The target is a tetratrico peptide repeat group 5 domain-containing protein from Bacillales.

Target sequence (residues written without a prefix): MNTKSNFRERLNKAIALREDGRAKQDMAILKEARDLLLNMSKDHPDNAEINYQIGIAYDNSGLNNKAIPYYVKSIDQGLSGSDLQRCLFGLKACSAPLSIRIFACGGFST

Starting antibody Fv (heavy chain H:, light chain L:, each numbered sequentially): VH: QVHLVQSGAEVKEPGSSVTVSCKASGGTFRVLGISWVRQAPGQGLEWMGGIFPISDTRTSAQRFQGRVTFTADESTTTVYMDLSSLRSDDTAVYYCAREGPVVSESDSDIVSAHLDSWGQGTLVTVSS VL: EIVMTQSPATLSLSSGERATLSCRASRSIDLLVAWYQQKPGQAPRLLIYDTSTRATGFSARFAGSGSGTEFTLTISSLQSEDSAIYYCQQGELLDTLTFGQGTKVEIK

Co-folded model of the target and the binder:
Amino acid sequence: MNTKSNFRERLNKAIALREDGRAKQDMAILKEARDLLLNMSKDHPDNAEINYQIGIAYDNSGLNNKAIPYYVKSIDQGLSGSDLQRCLFGLKACSAPLSIRIFACGGFST
Amino acid sequence: QVHLVQSGAEVKEPGSSVTVSCKASGGTFRVLGISWVRQAPGQGLEWMGGIFPISDTRTSAQRFQGRVTFTADESTTTVYMDLSSLRSDDTAVYYCAREGPVVSESDSDIVSAHLDSWGQGTLVTVSS
Amino acid sequence: EIVMTQSPATLSLSSGERATLSCRASRSIDLLVAWYQQKPGQAPRLLIYDTSTRATGFSARFAGSGSGTEFTLTISSLQSEDSAIYYCQQGELLDTLTFGQGTKVEIK
């Protein structure tokens, strides 16, 4: 079986779990999704999409500072398309001064 | 790889201003955090402040507030440091440096900064 | 404001000896520390980040450790190319950064 086939399935499951956690505003589910993504990143350390999803998982959990290095790393690794546009928006929001952050996207602040 | 190339050495008179440029290549300019660090002759490193262009976030060390300004030009991928009201103890080598994208599995929202790429330095001499 | 105090100011050792450089924070910090190496006429170079993670291109002879107020850089077998000034640094992303005053390492 092709490892990229298994990779996509694992990633889609982790993304779905994160989206479920965000929808329910459930920090335990968000942490579980983040832990799955972090485990995947050990097997795929240079994968931009995984780092991007980890950034979103931290962002959804209100851990805005933590999201920043993951967003930056995903862009450095060649994140593209609509994911890149969303990442740039999230990065701008997470790195903004505190007074502006109250309007940031990603998770429970909206 | 991010590479930072700075403008050339300058000789300035007391009371004047200086602008040091830092052109970035490699990486994505909008997401480069750039700090400025100076070093007087025979002295240690002194952080002056920095800029994160995507959010236009600027931070200055307390002792330079009111005298230093950081700007960014995305079209030329260049960051600028402007230091005004120069005095002889501003004689130093001025470095720009990138805040690196350090990833961590920690559950804490505390993220340490480090400077992983440095420009070659710009000597600014303020005559007595 | 946090002050980072390095000791000793100068460490003069023979080739092959173990060098131990100290960096103390003026109060306990949860932040992780970086170390830089600077040779004469050159820009500083990132050596250690996250207190103990070695930057690319440095030998395993360099090791960092510490927490709270006390941080240490160790060079296990000093080589002639290690003659430099070493700086510790702390600070949060997008916030104030603070350097120690430096420790000069010399080879006798």

Every structure and binding effect here is a computer prediction, not a measurement.

## Step 1: H:54 and H:110

What do H:I54K and H:I110P do together? The design comes out far behind in the prediction, so both are dropped. H:I54, in CDR-H2, lay against L88, L91 and K92, while H:I110 only grazed K66. The variant has no reliable pose. Lysine may suit that largely greasy patch poorly, or proline may distort CDR-H3.

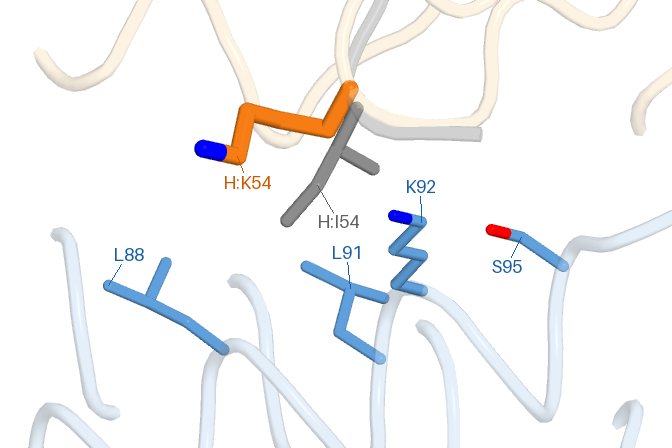
H:I54K near L88, L91, K92 and S95, overlaid on the earlier pose, with the old side chain gray, the new orange and target residues blue. The close-ups each come from a single predicted structure, whose polar contacts are dashed; the discussion ignores those that don't recur across predictions.

## Step 2: H:102 and H:103

How do H:V102S and H:V103L fare in CDR-H3? Predicted affinity increases, and this becomes the working design. Position H:102 brushes P69 either way. Leucine keeps valine's contacts with P69, Y70 and K73 and adds a backbone hydrogen bond to Y70, suggesting a better-seated loop.

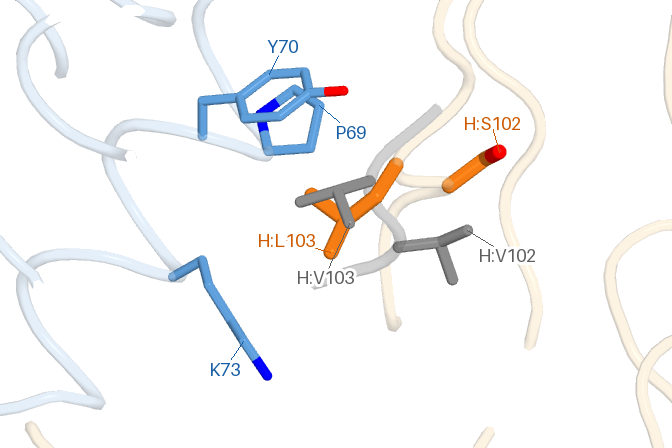
H:V103L and H:V102S beside P69, Y70 and K73.

## Step 3: H:31 and L:94

What follows from H:V31L with L:L94T? The pair is predicted to bind much worse and is discarded. In CDR-H1, leucine retains I75 and L91 but loses V72, while the smaller threonine in CDR-L3 lets go of S95. CDR-H2 also sheds contacts, so the disturbance seems to spread.

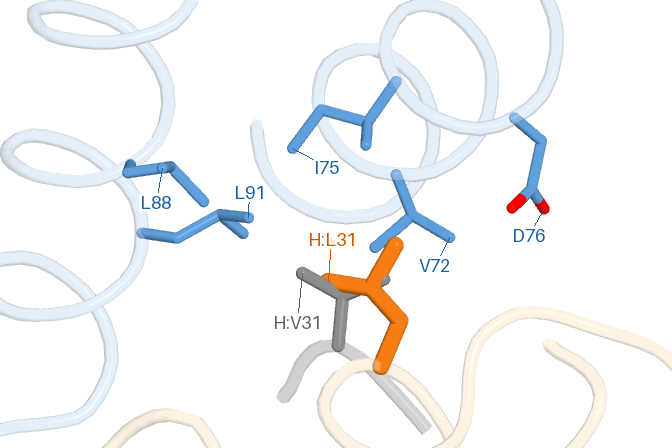
H:V31L among V72, I75, D76, L88 and L91.

## Step 4: H:101 and H:106

How does the loop respond to H:P101R and H:S106W? The result is inferior by the score, and neither stays. Arginine touches I68 instead of P69, bringing charge to a nonpolar surface. Tryptophan replaces serine's hydrogen bonds to Y58 and K66 with a backbone bond to K66.

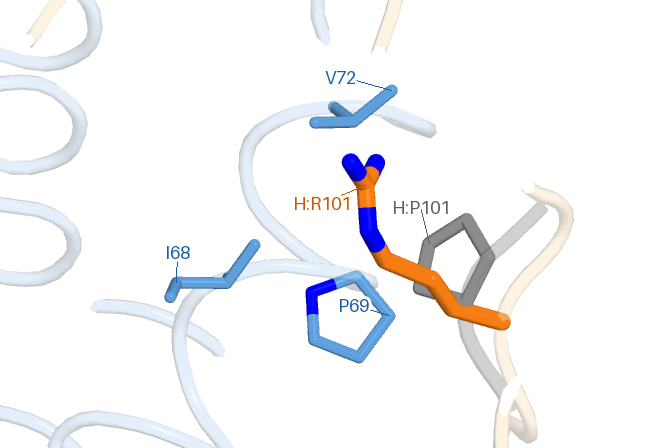
H:P101R near I68, P69 and V72.

## Step 5: H:55 and L:94

What happens with H:S55Y and L:L94S? Predicted affinity decreases sharply, leaving the working design unchanged. H:S55 nestled against K92, S95 and A96, hydrogen bonding to S95. Tyrosine touches I68 and S95 without those bonds, perhaps being too bulky. Serine at L:94 loses leucine's contact with S95.

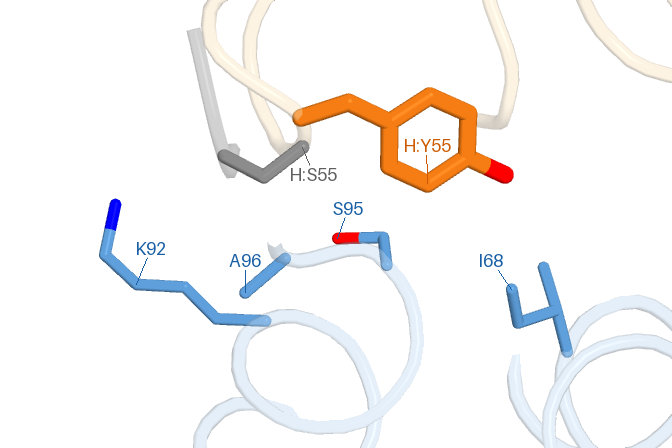
H:S55Y with I68, K92, S95 and A96.

## Step 6: H:101 and H:103

Where do H:P101Y and H:L103D leave the design? It is about level in the prediction, and they are not adopted. Tyrosine keeps the P69 contact. Aspartate gives up P69 and K73 but hydrogen bonds to Y58 and Y70 and forms a salt bridge with K66. H:S106 loses its Y58 bond, so gains and losses may cancel.

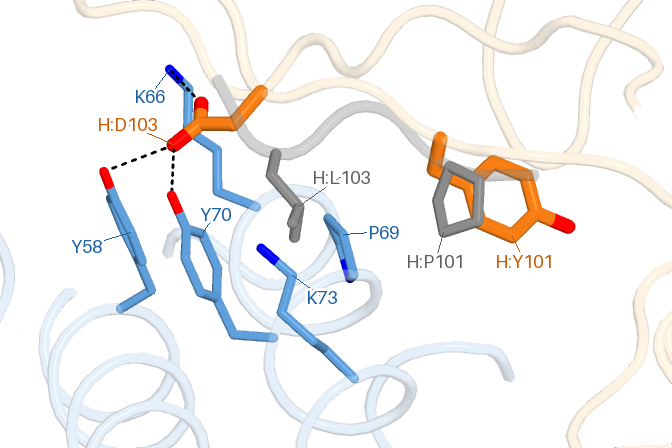
H:L103D and H:P101Y near Y58, K66, P69, Y70 and K73.

## Step 7: H:31 and H:101

What comes of H:V31I with H:P101F? The design is predicted to bind better, and both carry forward. Isoleucine holds V72, I75 and L91 as valine did, with one more carbon to bury. Phenylalanine covers I68 as well as P69. Either could improve the hydrophobic fit.

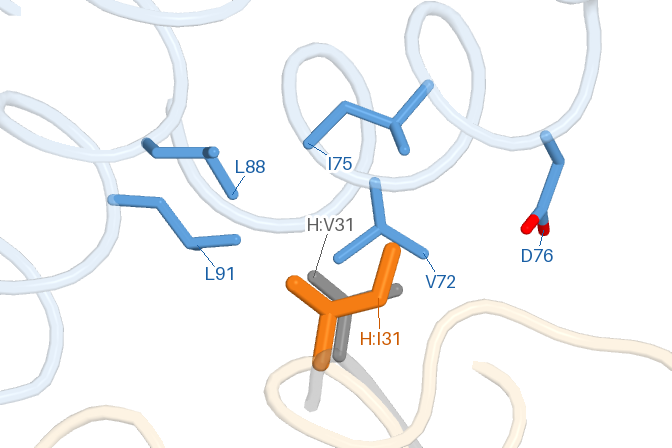
H:V31I among V72, I75, D76, L88 and L91.

## Step 8: H:107 and H:109

How do H:D107W and H:D109S compare? They come out behind in the prediction and are set aside. Tryptophan still touches K31 but cannot make aspartate's salt bridges to K31 and R34. Serine only skims L63, N65 and K66, whereas H:D109 hydrogen bonded to the backbone from N64 to K66. Both swaps remove negative charge near basic residues.

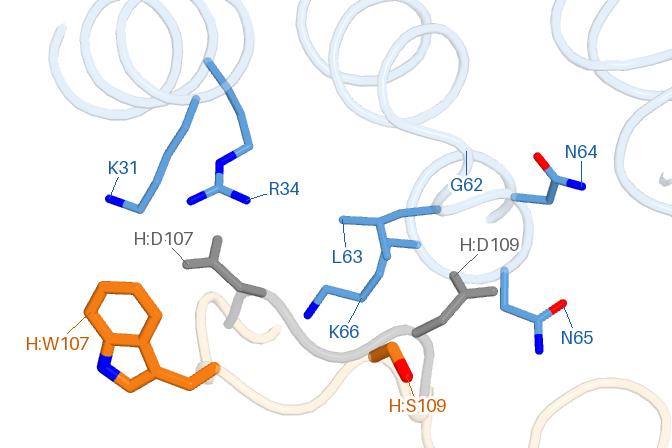
H:D109S and H:D107W near K31, R34 and the stretch from G62 to K66.

## Step 9: H:101 and H:102

What about H:F101L and H:S102R? The variant is far inferior by the score and is not kept. Leucine retains P69 and trades I68 for V72, while arginine, like serine, hardly meets P69. These modest shifts do not explain so large a drop.

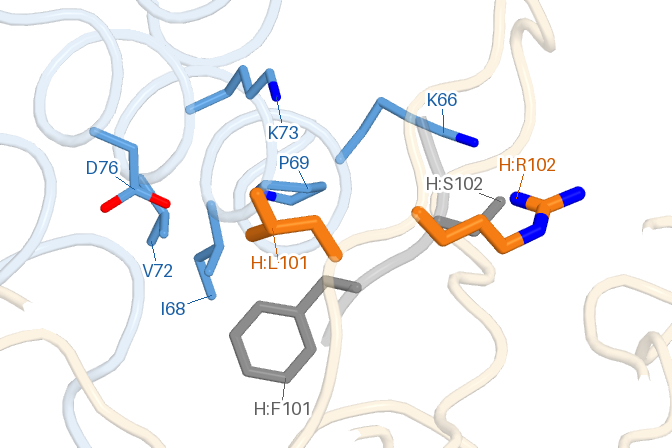
H:F101L and H:S102R near K66, I68, P69, V72, K73 and D76.

## Step 10: H:104 and L:32

What is the effect of H:S104P with L:L32M? The pair comes out ahead in the prediction and joins the working design. Serine was only loosely in contact, whereas proline rests against Y58, K66, P69 and Y70, with backbone hydrogen bonds to both tyrosines. H:D107 and H:D109 gain backbone bonds to K66, so the rigid ring may organize the loop. Neither residue at L:32, in CDR-L1, contacts the target steadily.

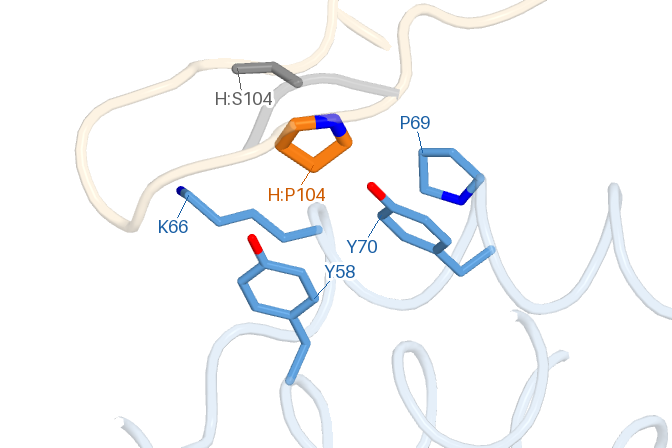
H:S104P beside Y58, K66, P69 and Y70.

## Step 11: H:106 and H:107

How do H:S106P and H:D107Y perform? Predicted affinity decreases, so both are dropped. Proline gains a backbone bond to K66, which serine only brushed. Tyrosine loses aspartate's R34 salt bridge and K66 bond, and H:P104 loses its hydrogen bonds to both target tyrosines.

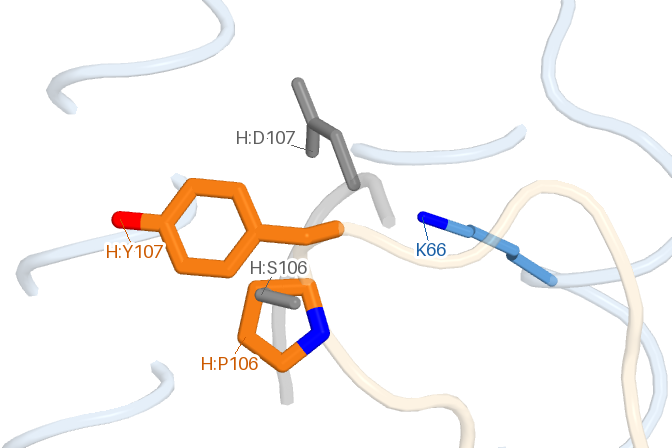
H:D107Y and H:S106P near K66, with the old binder overlaid on the new pose.

## Step 12: H:52 and H:107

What do H:F52L and H:D107V bring? The design is predicted to bind worse, and neither is retained. Phenylalanine spanned I68, L91 and S95, but the smaller leucine scarcely reaches S95. Valine finds L63 while giving up the R34 salt bridge and K66 bond.

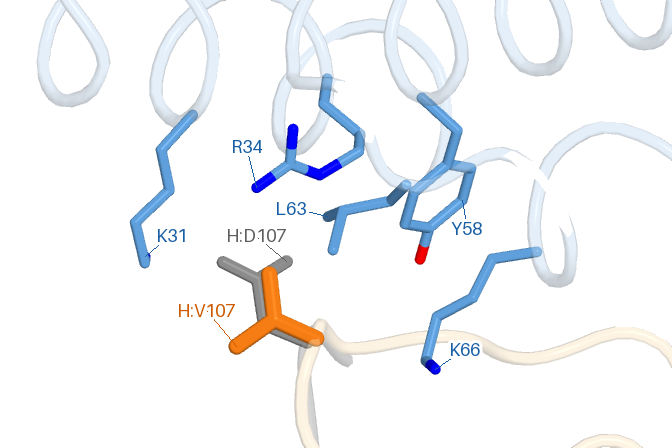
H:D107V near K31, R34, Y58, L63 and K66.

## Step 13: H:31 and H:104

What happens on reverting with H:I31V and H:P104S? The variant is inferior by the score, so isoleucine and proline stay. Valine loses V72 here, and serine keeps only the backbone bond to Y58. H:D107 and H:D109 lose their K66 bonds, consistent with proline shaping the loop.

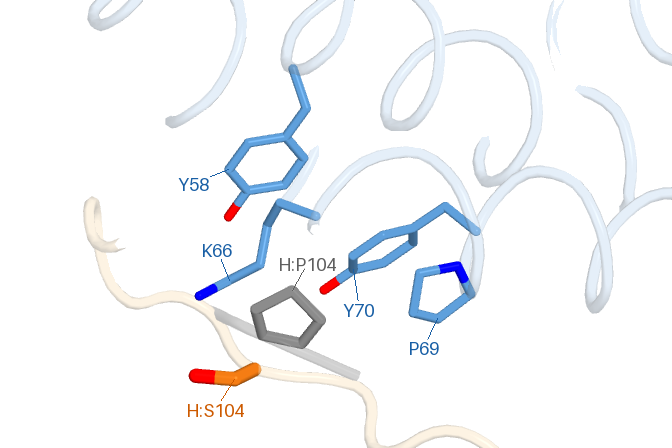
H:P104S beside Y58, K66, P69 and Y70.

## Step 14: H:57 and H:108

Where do H:T57I and H:S108D lead? Predicted affinity is essentially unchanged, as is the working design. Isoleucine exchanges threonine's hydrogen bond to the S95 backbone for nonpolar contact with P97. Aspartate just grazes K66, where serine had no lasting contact.

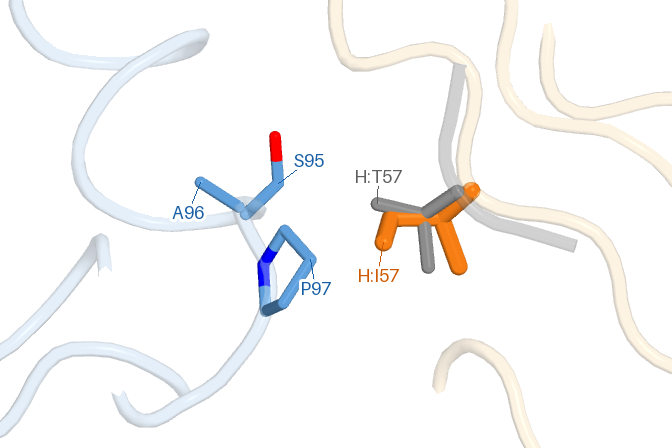
H:T57I near S95, A96 and P97.

## Step 15: H:31 and H:55

How does H:I31V fare alongside H:S55D? The pair falls far behind in the prediction and is discarded. Valine keeps V72, I75 and L91. Aspartate hydrogen bonds to S95 and the A96 backbone but loses serine's snug fit against K92, S95 and A96. Charge may be costly in this tight spot, though the swap is not tested alone.

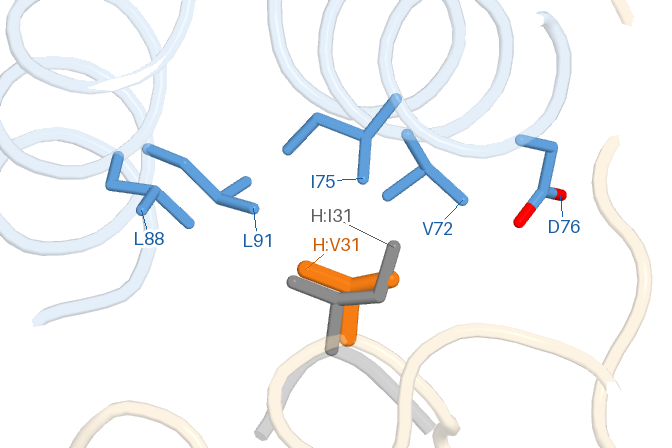
H:I31V among V72, I75, D76, L88 and L91.

## Step 16: H:104 and H:111

What results from H:P104L with H:V111F? The design is predicted to bind far worse, and both are dropped. Leucine holds none of proline's contacts, and phenylalanine keeps P69 but trades K66 for N65. H:D107 also loses R34 and K66, suggesting that the loop shifts.

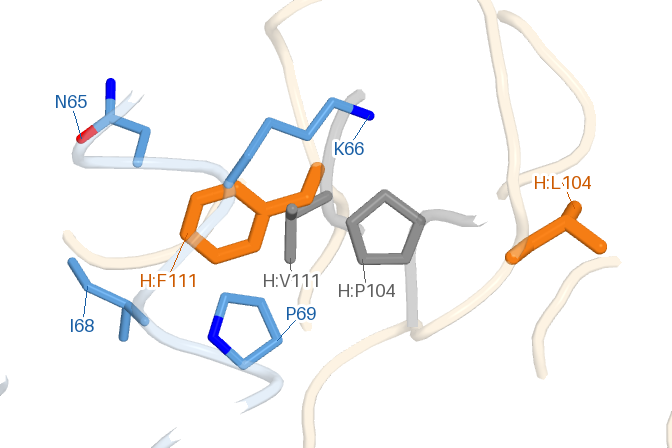
H:P104L and H:V111F near N65, K66, I68 and P69, with the old binder overlaid on the new pose.

## What the predictions favor

The best design comes from step 10 and is predicted to bind far better than the start. It carries H:V31I, H:P101F, H:V102S, H:V103L, H:S104P and L:L32M.

Final sequence: VH: QVHLVQSGAEVKEPGSSVTVSCKASGGTFRILGISWVRQAPGQGLEWMGGIFPISDTRTSAQRFQGRVTFTADESTTTVYMDLSSLRSDDTAVYYCAREGFSLPESDSDIVSAHLDSWGQGTLVTVSS VL: EIVMTQSPATLSLSSGERATLSCRASRSIDLMVAWYQQKPGQAPRLLIYDTSTRATGFSARFAGSGSGTEFTLTISSLQSEDSAIYYCQQGELLDTLTFGQGTKVEIK

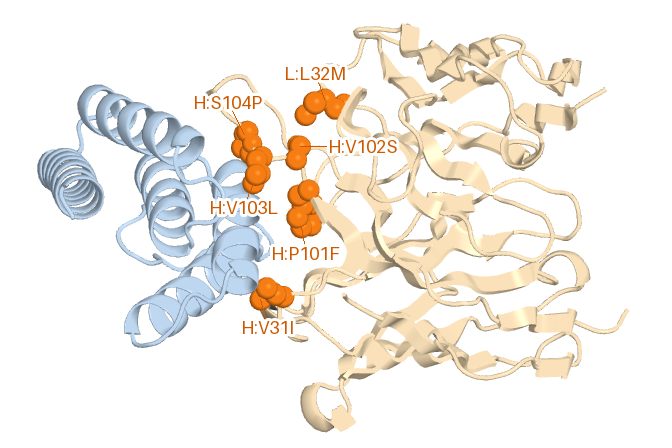
The final complex, with the target pale blue, the binder pale orange and side chains changed from the start as orange spheres.

Because swaps came in pairs, preferences at single positions are inferences. The predictions favor hydrophobic cover for I68, V72, I75, L88 and L91, supplied by H:I31, H:F52 and H:I54. Around S95, they favor a small, neutral hydrogen-bonding residue at H:55 and leucine at L:94.

In CDR-H3, they favor an aromatic ring at H:101 over P69 and proline at H:104 against Y58 and Y70. Aspartate suits H:107, facing R34, and H:109 near K66, while H:R98 pairs with D76. Positions H:57, H:103 and H:108 appear more tolerant.

Avoid charge at H:54, H:55 or H:101, bulk at H:55, smaller side chains at H:52 or L:94, and replacing H:P104 or H:D107.